Reading a Nanobody Interface One Mutation at a Time

The surface covered here is an exposed strand edge on a small bacterial protein, together with the loop that follows it and part of the next strand. The target is the N-terminal domain of the ATP synthase F1 delta/epsilon subunit from the Parcubacteria group. The binder is a nanobody, a single antibody domain that reaches its target mainly through loops called CDRs.

Target sequence: MASNSSTFHLTIASVGETRFDGAAVSATLPGAAGELTILAQHEPIVTTLKAGTITVREADGPAKQFKIDSGILECSESRAIVLL

Starting binder sequence: EVQLLESGGGLVQPGGSLRLSCAASGRTFSDYVIGWFRQAPGKGREFVATISASGGIMYYGDSVKGRFTISRDNSKNTAYLQMNSLRAEDTAVYYCAAERGRVITSISEDSFAYWGQGTQVTVSS

Predicted structure:
């Protein structure tokens, strides 16, 4: 089985707390315009997030889930930042 | 300029799967955002999914998230919609749409200039 080694750096943080900070294969987020999925080598985008669950997939192991009430996603180059 | 042709529609039982294809005619497919919309009888067009020009950003409508997956293969000038766990309410004509650009964040049918002719998907009860 070929593994997917393409990753981007993802940070999920609120004031005073980092919820996730590491390499991700993908992230699925509850965007205001609809659920969106970000992969490595994504285009730059800034968008608002609504209440829901962020699902982060790393190269190994089960997906990680983070419930949120709102937030902002900023993607640039090989990095993505979610501010809650 | 791009011309789009959908295929893969048909009759399927509830809970079944179908994969739709959108073949593009043109030399610059990789410069286009691709979207799927659907229209049930007597209703307006409903957003289903979009994928950025690189394939790195995908959006899904609330009614299909978790069940449908949009993808693209720029080397084959083709986009796909994998539809799983189909329900009767998924019965519609499915349209492929395209707009020149890298990504679209204001998602509506008015954001897309180019449209295919549609392919019928019928989920039998």
């Amino acid at each position: 089985m070929a593994s997917n080694s393409s990753t981007f750096h993802l940070t999920i943080a609120s004031v005073g707390e980092t919820r996730f900070d590491g390499a991700a294969v993908s992230a699925t987020l509850p965007g205001a315009a609809g659920e969106l999925t970000i992969l490595a080598q994504h285009e730059p985008i800034v968008t608002t997030l609504k209440a829901g669950t962020i699902t982060v997939r790393e190269a190994d192991g089960p997906a990680k889930q983070f419930k949120i009430d709102s937030g902002i996603l900023e993607c640039s180059e090989s990095r993505a930042i979610v501010l809650l | 300029e791009v011309q789009l042709l959908e295929s893969g529609g048909g009759l399927v039982q509830p809970g079944g799967s179908l994969r739709l294809s959108c073949a593009a005619s043109g030399r610059t497919f990789s410069d286009y955002v691709i979207g799927w919309f659907r229209q049930a009888p007597g209703k307006g067009r409903e957003f289903v999914a979009t994928i950025s020009a690189s394939g790195g950003i995908m959006y899904y409508g609330d009614s299909v998230k978790g069940r449908f997956t949009i993808s693209r293969d720029n080397s084959k000038n083709t986009a796909y919609l994998q539809m799983n766990s189909l329900r009767a309410e998924d019965t519609a004509v499915y349209y492929c749409a395209a707009e020149r650009g890298r990504v679209i964040t204001s998602i509506s049918e008015d954001s897309f200039a180019y449209w295919g002719q549609g392919t019928q998907v019928t989920v039998s009860s």

Residues are numbered sequentially along each chain, not by an antibody scheme. The structures and binding outcomes below are all computed, not measured, and any of them could be mistaken.

In the starting model, the binder's CDR2 lies along the target from Ala33 to Ile45. Backbone hydrogen bonds join binder Gly56 to target Leu39, Met58 to Thr37, and Tyr60 to Glu35. Binder Ser52, Ala53 and Ser54 gather around target Glu43, while Asp62 forms a salt bridge with target Lys50. CDR3 adds lighter contacts.

Each step mutates the baseline, the best design so far. A variant replaces the baseline only if it is predicted to bind better.

1. Do Ile57→Arg in CDR2 and Thr105→Ile in CDR3 make this binder stickier to the target? In the baseline, Ile57 packs against target Ile38, His42, Glu43 and Ile45, and Thr105 also rests on Ile45. No, the pair is predicted to be less sticky, and the baseline stays. Neither new side chain is placed reliably. Arginine's charge may sit poorly among the isoleucines, but the two mutations cannot be judged separately.

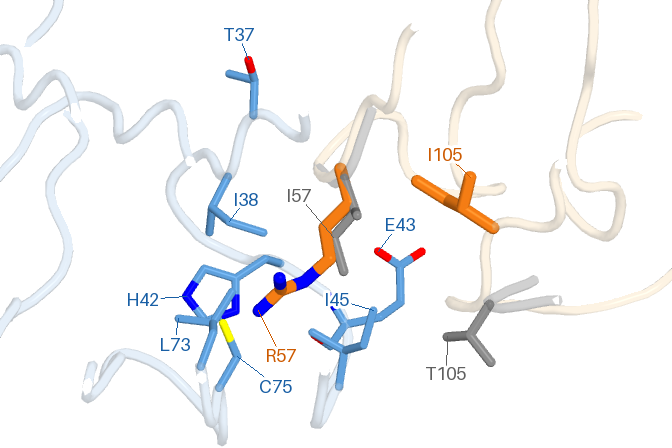
Ile57→Arg and Thr105→Ile laid onto the earlier pose, with the old side chains gray, the new ones orange, and target residues including Ile38, His42, Glu43 and Ile45 blue. These views use one predicted model apiece and draw its polar contacts as dashes; the description keeps to bonds found in a majority of the models.

2. Compare the Ser54→Asp, Arg102→Tyr variant with the baseline: which binds the target more tightly? Ser54, in CDR2, hydrogen-bonds to target Glu43 through both its backbone and its side chain. Arg102, in CDR3, only grazes the same glutamate. The baseline is the predicted tighter binder, so it remains. The variant's contacts cannot be read with confidence. One likely problem is charge, since aspartate brings a second negative group to Glu43 while the positive arginine leaves.

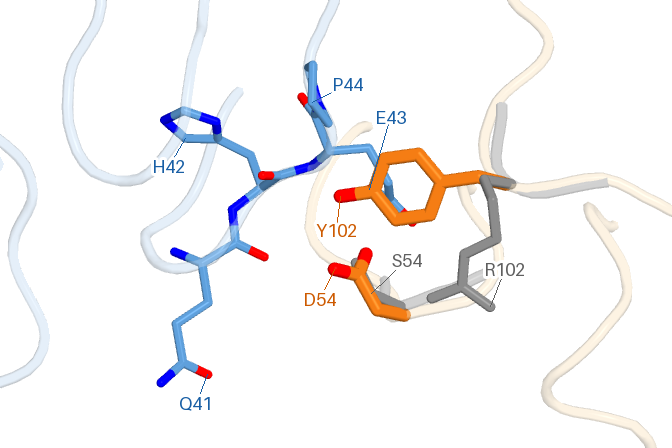
Ser54→Asp and Arg102→Tyr laid onto the earlier pose, near target Gln41, His42, Glu43 and Pro44.

3. If Met58→Pro were made, would binding to the target suffer? Met58 sits mid-CDR2, where its backbone pairs with that of target Thr37 and its side chain packs on Thr37 and Leu39. Yes, binding is expected to suffer, and methionine stays. The model gives no dependable position for the proline. Proline is rigid and lacks the backbone N–H of other residues, so it probably disturbs the pairing with the strand.

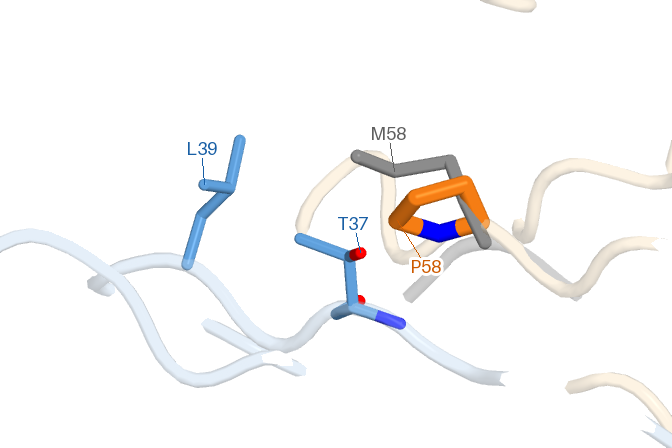
Met58→Pro laid onto the earlier pose, near target Thr37 and Leu39.

4. Does Ser52→Glu reduce the binder's affinity for the target? Ser52, in CDR2, hydrogen-bonds to target Glu43. Yes, the prediction is a reduced affinity, and the baseline is unchanged. Where the new side chain settles is uncertain. The likely reason is repulsion, because the mutation sets one glutamate near another.

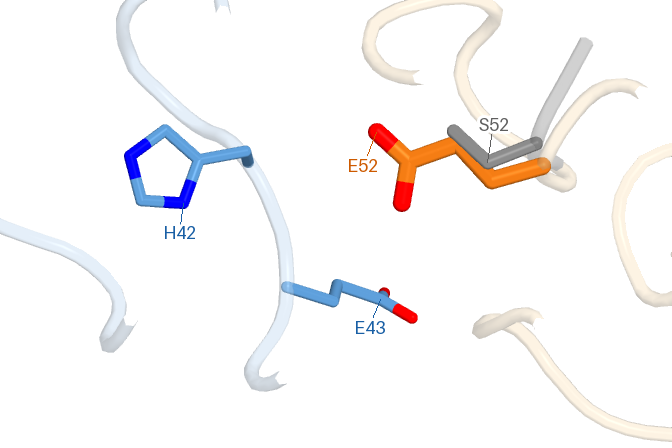
Ser52→Glu, near target His42 and Glu43.

5. Does Arg102→Tyr, made alone, make this binder stickier to the target? Arg102 lies in CDR3 and has only a marginal contact with target Glu43. No, it is predicted to be less sticky, and arginine is kept. The tyrosine's contacts are not resolved with confidence. Tyrosine is larger in aromatic surface but neutral, so a favorable charge near Glu43 may be what is lost. This mutation alone is enough to weaken predicted binding, which leaves the effect of Ser54→Asp in step 2 unknown.

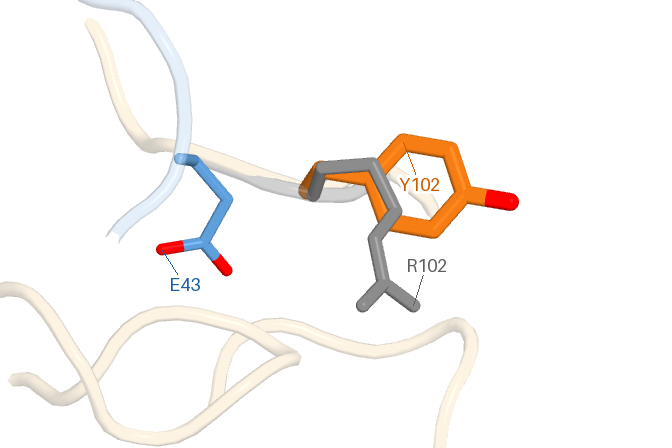
Arg102→Tyr, near target Glu43.

6. Compare the Arg102→Ile variant with the baseline: which binds the target more tightly? The starting contact is the same, a light touch from Arg102 to target Glu43. The baseline does, by prediction, and it carries on. The isoleucine has no trustworthy placement. Like tyrosine it is uncharged, which again suggests that a positive charge is useful beside Glu43.

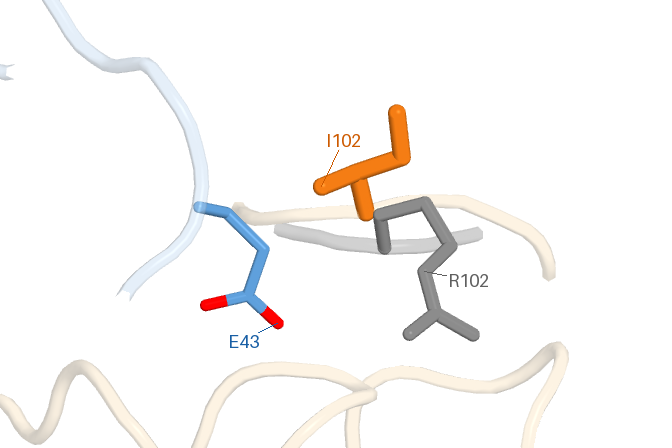
Arg102→Ile, near target Glu43.

7. If Ala53→Asn and Ile57→Leu were made together, would binding to the target suffer? Both residues are in CDR2. Ala53 hydrogen-bonds to target Glu43 through its backbone, and Ile57 packs on target Ile38, His42, Glu43 and Ile45. Yes, binding is predicted to suffer, so neither mutation is kept. The new contacts are too uncertain to interpret. Leucine is as greasy as isoleucine but shaped differently, so fit may matter here, though asparagine could equally be responsible.

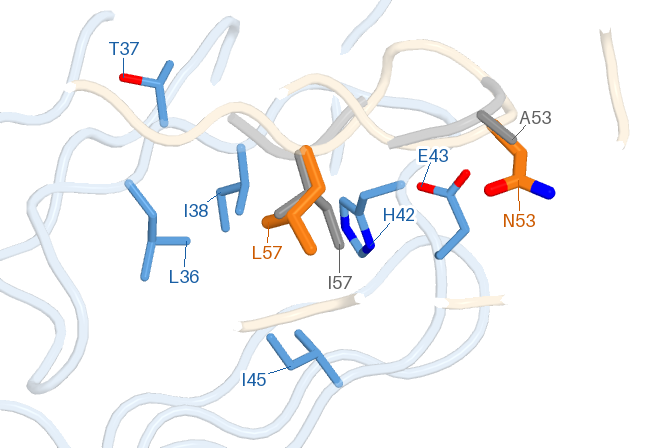
Ile57→Leu and Ala53→Asn, near target residues including Ile38, His42, Glu43 and Ile45.

8. Does the pair Gly55→Ala and Thr105→Ile reduce the binder's affinity for the target? Gly55, in CDR2, comes just within reach of target Leu39, and Thr105, in CDR3, packs on target Ile45. Yes, affinity is predicted to drop, and the baseline holds its place. The model does not settle either new residue. Alanine's extra methyl may crowd a tight turn, but nothing here separates its effect from that of Ile105.

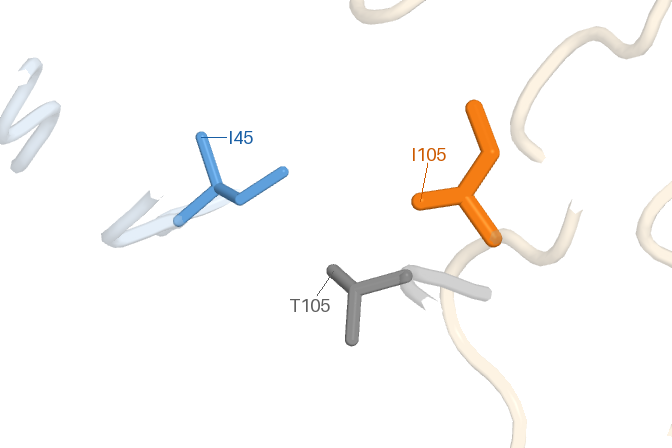
Thr105→Ile laid onto the earlier pose, near target Ile45.

9. Does Ser52→Pro make this binder stickier to the target? Ser52 offers its hydroxyl-bearing side chain to target Glu43 in a hydrogen bond. No, the variant is predicted to be less sticky, and serine remains. No firm contacts can be assigned to the proline. Its side chain cannot hydrogen-bond, so the link to Glu43 is probably lost.

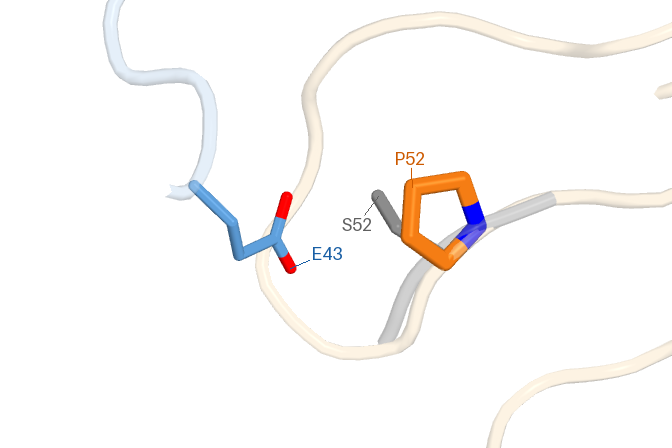
Ser52→Pro laid onto the earlier pose, near target Glu43.

10. Compare the Ser54→Tyr, Tyr59→Phe variant with the baseline: which binds the target more tightly? Ser54 holds target Glu43 by backbone and side-chain hydrogen bonds, while Tyr59, also in CDR2, packs on target Ala33, Gly34 and Leu36. Neither; the two are predicted to be about equivalent, and the baseline is retained. Tyr54 keeps the backbone hydrogen bond and packs on Glu43. Phe59 packs on Ala33, Leu36 and Ile45. The retained aromatic ring may explain why little changes, although two opposing effects could also cancel.

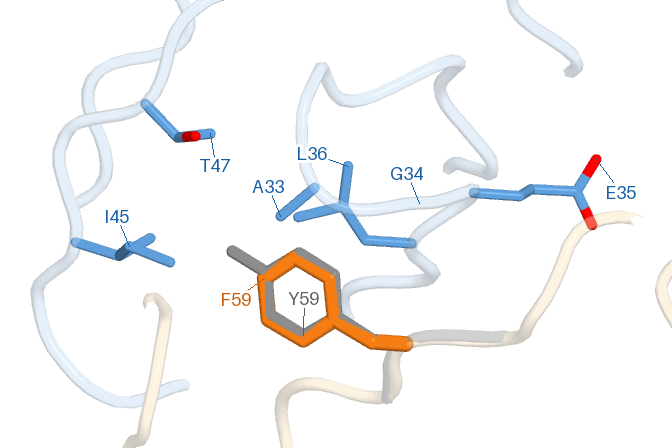
Tyr59→Phe, near target residues including Ala33, Gly34, Leu36 and Ile45.

11. If Met58→Leu were made, would binding to the target suffer? Met58 pairs backbone to backbone with target Thr37 and packs on Thr37 and Leu39. No, binding is predicted to improve, and by a large margin, so Leu58 enters the baseline. Leucine keeps the backbone pairing and the packing on Thr37 but loses the packing on Leu39. These contacts do not explain the gain.

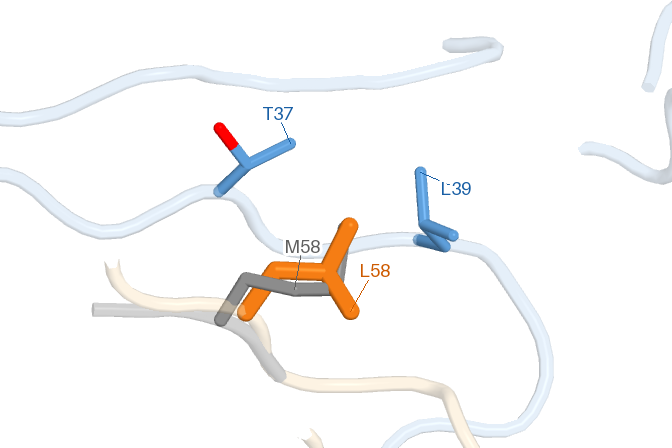
Met58→Leu, near target Thr37 and Leu39.

12. Does Gly56→Asp reduce the binder's affinity for the target? Gly56, in CDR2, pairs its backbone with that of target Leu39. Yes, the predicted reduction is large, and glycine stays beside Leu58. The aspartate's contacts are not modelled with confidence. A negative charge may be unwelcome in a region that already contains Glu43.

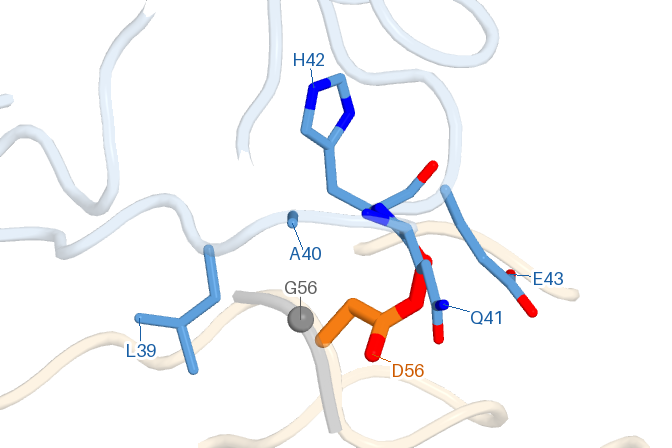
Gly56→Asp, near target Leu39, Ala40, Gln41, His42 and Glu43.

13. Do Gly56→Arg and Ile107→Pro make this binder stickier to the target? Gly56 has its backbone pairing with target Leu39, and Ile107, in CDR3, just brushes target Ala33. Yes, the pair is predicted to be stickier, and both mutations join Leu58 in the baseline. Arg56 keeps the pairing, packs on Leu39, Gln41 and His42, and hydrogen-bonds to the backbone of Ala40. Pro107 still only brushes Ala33. Elsewhere, Tyr59 gains packing on Gly31 and side-chain hydrogen bonds to the backbones of Ala32 and Ala33, while Leu58 loses its packing on Thr37 and Lys65 its salt bridge with Glu35. Arginine's long, polar side chain plausibly helps, but the credit is shared.

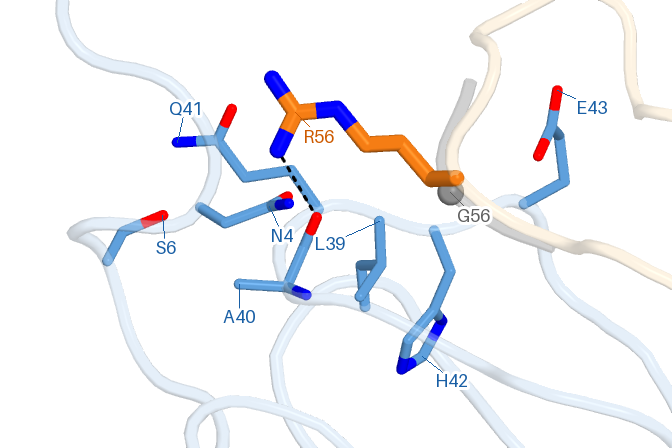
Gly56→Arg, near target residues including Leu39, Ala40, Gln41 and His42.

14. Compare the Leu58→Pro variant with the baseline: which binds the target more tightly? Leu58 now contributes its backbone pairing with target Thr37. The baseline does, by a large predicted margin, and it keeps Leu58. The proline cannot be placed reliably. As with Met58→Pro, the likely cost is a disturbed backbone pairing.

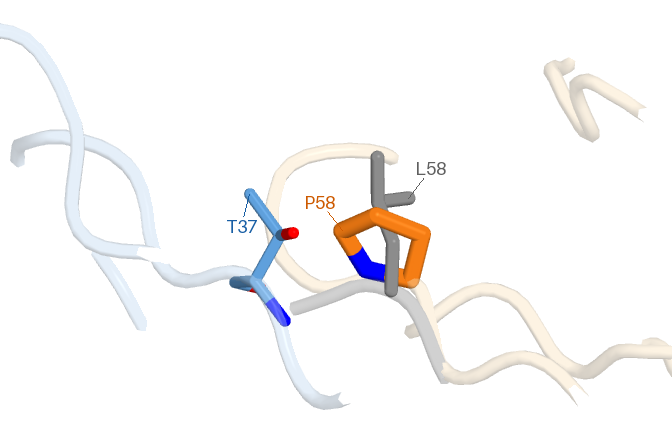
Leu58→Pro laid onto the earlier pose, near target Thr37.

15. If Pro107→Val were made, would binding to the target suffer? Pro107 makes only slight contact with target Ala33. Yes, binding is predicted to suffer badly, so proline stays. Val107 actually packs on Ala33, Leu58 regains packing on Thr37, and Lys65 regains its salt bridge with Glu35. Tyr59, however, loses Gly31 and its hydrogen bonds to the backbones of Ala32 and Ala33. Losing those polar contacts may outweigh the gains.

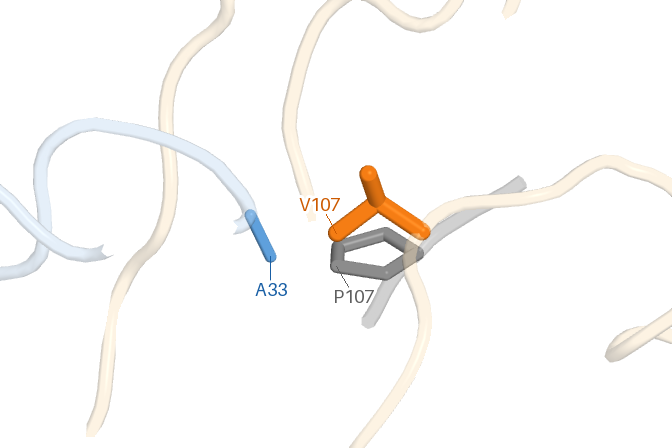
Pro107→Val, near target Ala33.

16. Does the pair Arg56→Gly and Thr105→Arg reduce the binder's affinity for the target? Arg56 pairs with target Leu39, packs on Leu39, Gln41 and His42, and hydrogen-bonds to Ala40's backbone, while Thr105 packs on target Ile45. Yes, affinity is predicted to fall, and the baseline stands. Gly56 keeps only the backbone pairing, and Arg105 merely skims Ala33. Ser54 gains a hydrogen bond to Gln41's backbone, Leu58 packs on Thr37, and Lys65 bridges to Glu35, but Tyr59 again loses Gly31, Ala32 and Ala33. Removing arginine's large side chain probably costs contact, though Arg105 may share the blame.

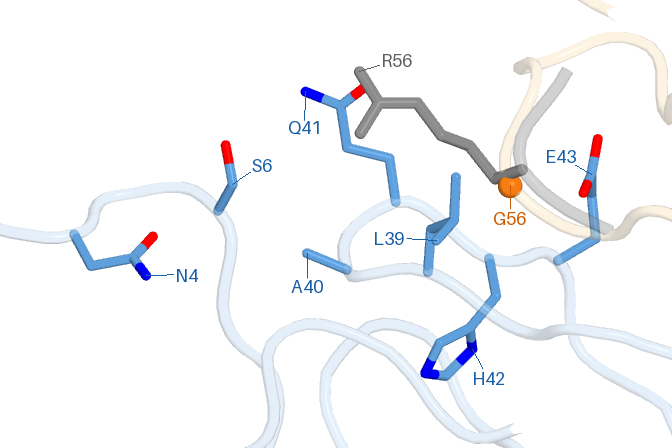
Arg56→Gly, near target residues including Leu39, Ala40, Gln41 and His42.

17. Does Arg102→His make this binder stickier to the target? In the current baseline, Arg102 forms a salt bridge with target Glu43. No, it is predicted to be less sticky, and arginine is kept. His102 packs on Glu43 without the salt bridge. Histidine is mostly uncharged at neutral pH, so weaker charge attraction is the likely reason.

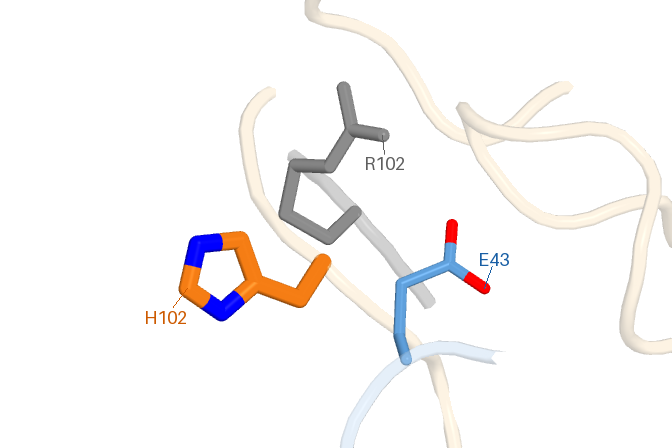
Arg102→His, near target Glu43.

18. Compare the Ala53→Gln, Leu58→Phe variant with the baseline: which binds the target more tightly? Ala53 hydrogen-bonds to target Glu43 through its backbone, and Leu58 pairs with target Thr37. The baseline does, by a large predicted margin, and neither mutation is adopted. Both backbone links survive, Phe58 packs on Thr37 and Leu39, and Pro107 packs on Ala33. Tyr59 loses Gly31 and its hydrogen bonds to Ala32 and Ala33. Phenylalanine's bulk may be a poor fit, but Gln53 is not excluded as the cause.

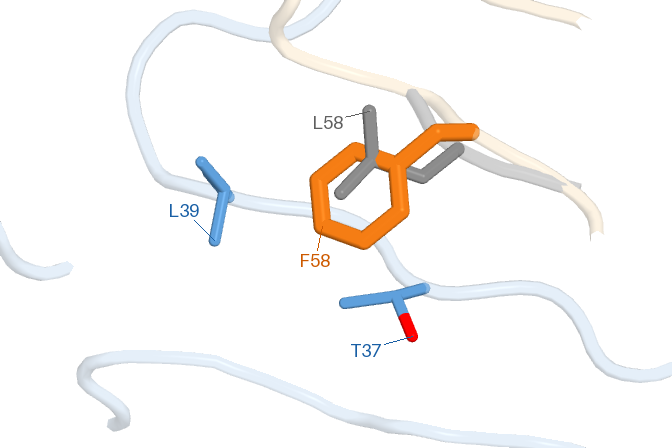
Leu58→Phe, near target Thr37 and Leu39.

The best design overall is therefore the one reached in step 13, carrying Met58→Leu, Gly56→Arg and Ile107→Pro. It is predicted to bind far more tightly than the start, with moderate confidence in its modelled interface.

Final binder sequence: EVQLLESGGGLVQPGGSLRLSCAASGRTFSDYVIGWFRQAPGKGREFVATISASGRILYYGDSVKGRFTISRDNSKNTAYLQMNSLRAEDTAVYYCAAERGRVITSPSEDSFAYWGQGTQVTVSS

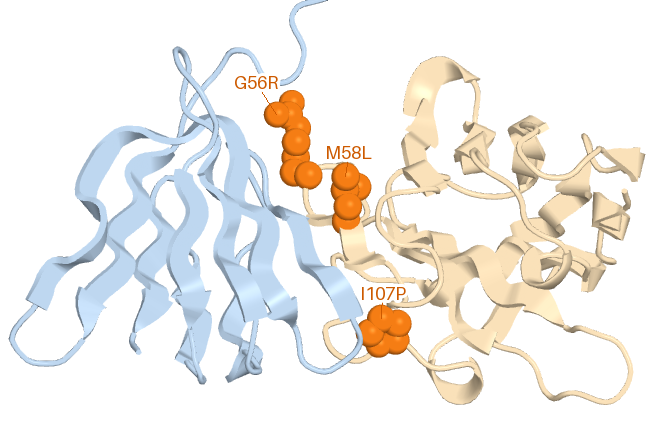
The whole final complex, with the target pale blue, the binder pale orange, and the side chains that differ from the start shown as orange spheres.

What this target wants from a binder

The predictions favor a CDR2 that pairs with the target's strand edge and keeps its backbone free to do so. Position 58 carries much of this. Leucine is favored over methionine, and proline is disfavored in both backgrounds tried. Phenylalanine also looks poor, though it was tested only alongside Ala53→Gln. More packing on Thr37 and Leu39 does not by itself bring tighter predicted binding.

Around target Glu43, the predictions favor a small hydrogen-bonding serine at position 52 and a positive arginine at 102. Glutamate or proline at 52, and tyrosine, isoleucine or histidine at 102, all weaken predicted binding. Extra negative charge nearby is best avoided, as aspartate at 56 also suggests. Arginine at 56 looks useful across Leu39 to His42, but it was never tested alone.

Position 107 favors proline over valine in the final background, even though proline touches little. An aromatic residue at 59 suits the Ala33 to Leu36 stretch, and tyrosine can add hydrogen bonds to the backbones of Ala32 and Ala33. Isoleucine at 57 and threonine at 105 sit well against Ile45, but their replacements were tried only in pairs, so keeping them is a cautious choice, not a proven need.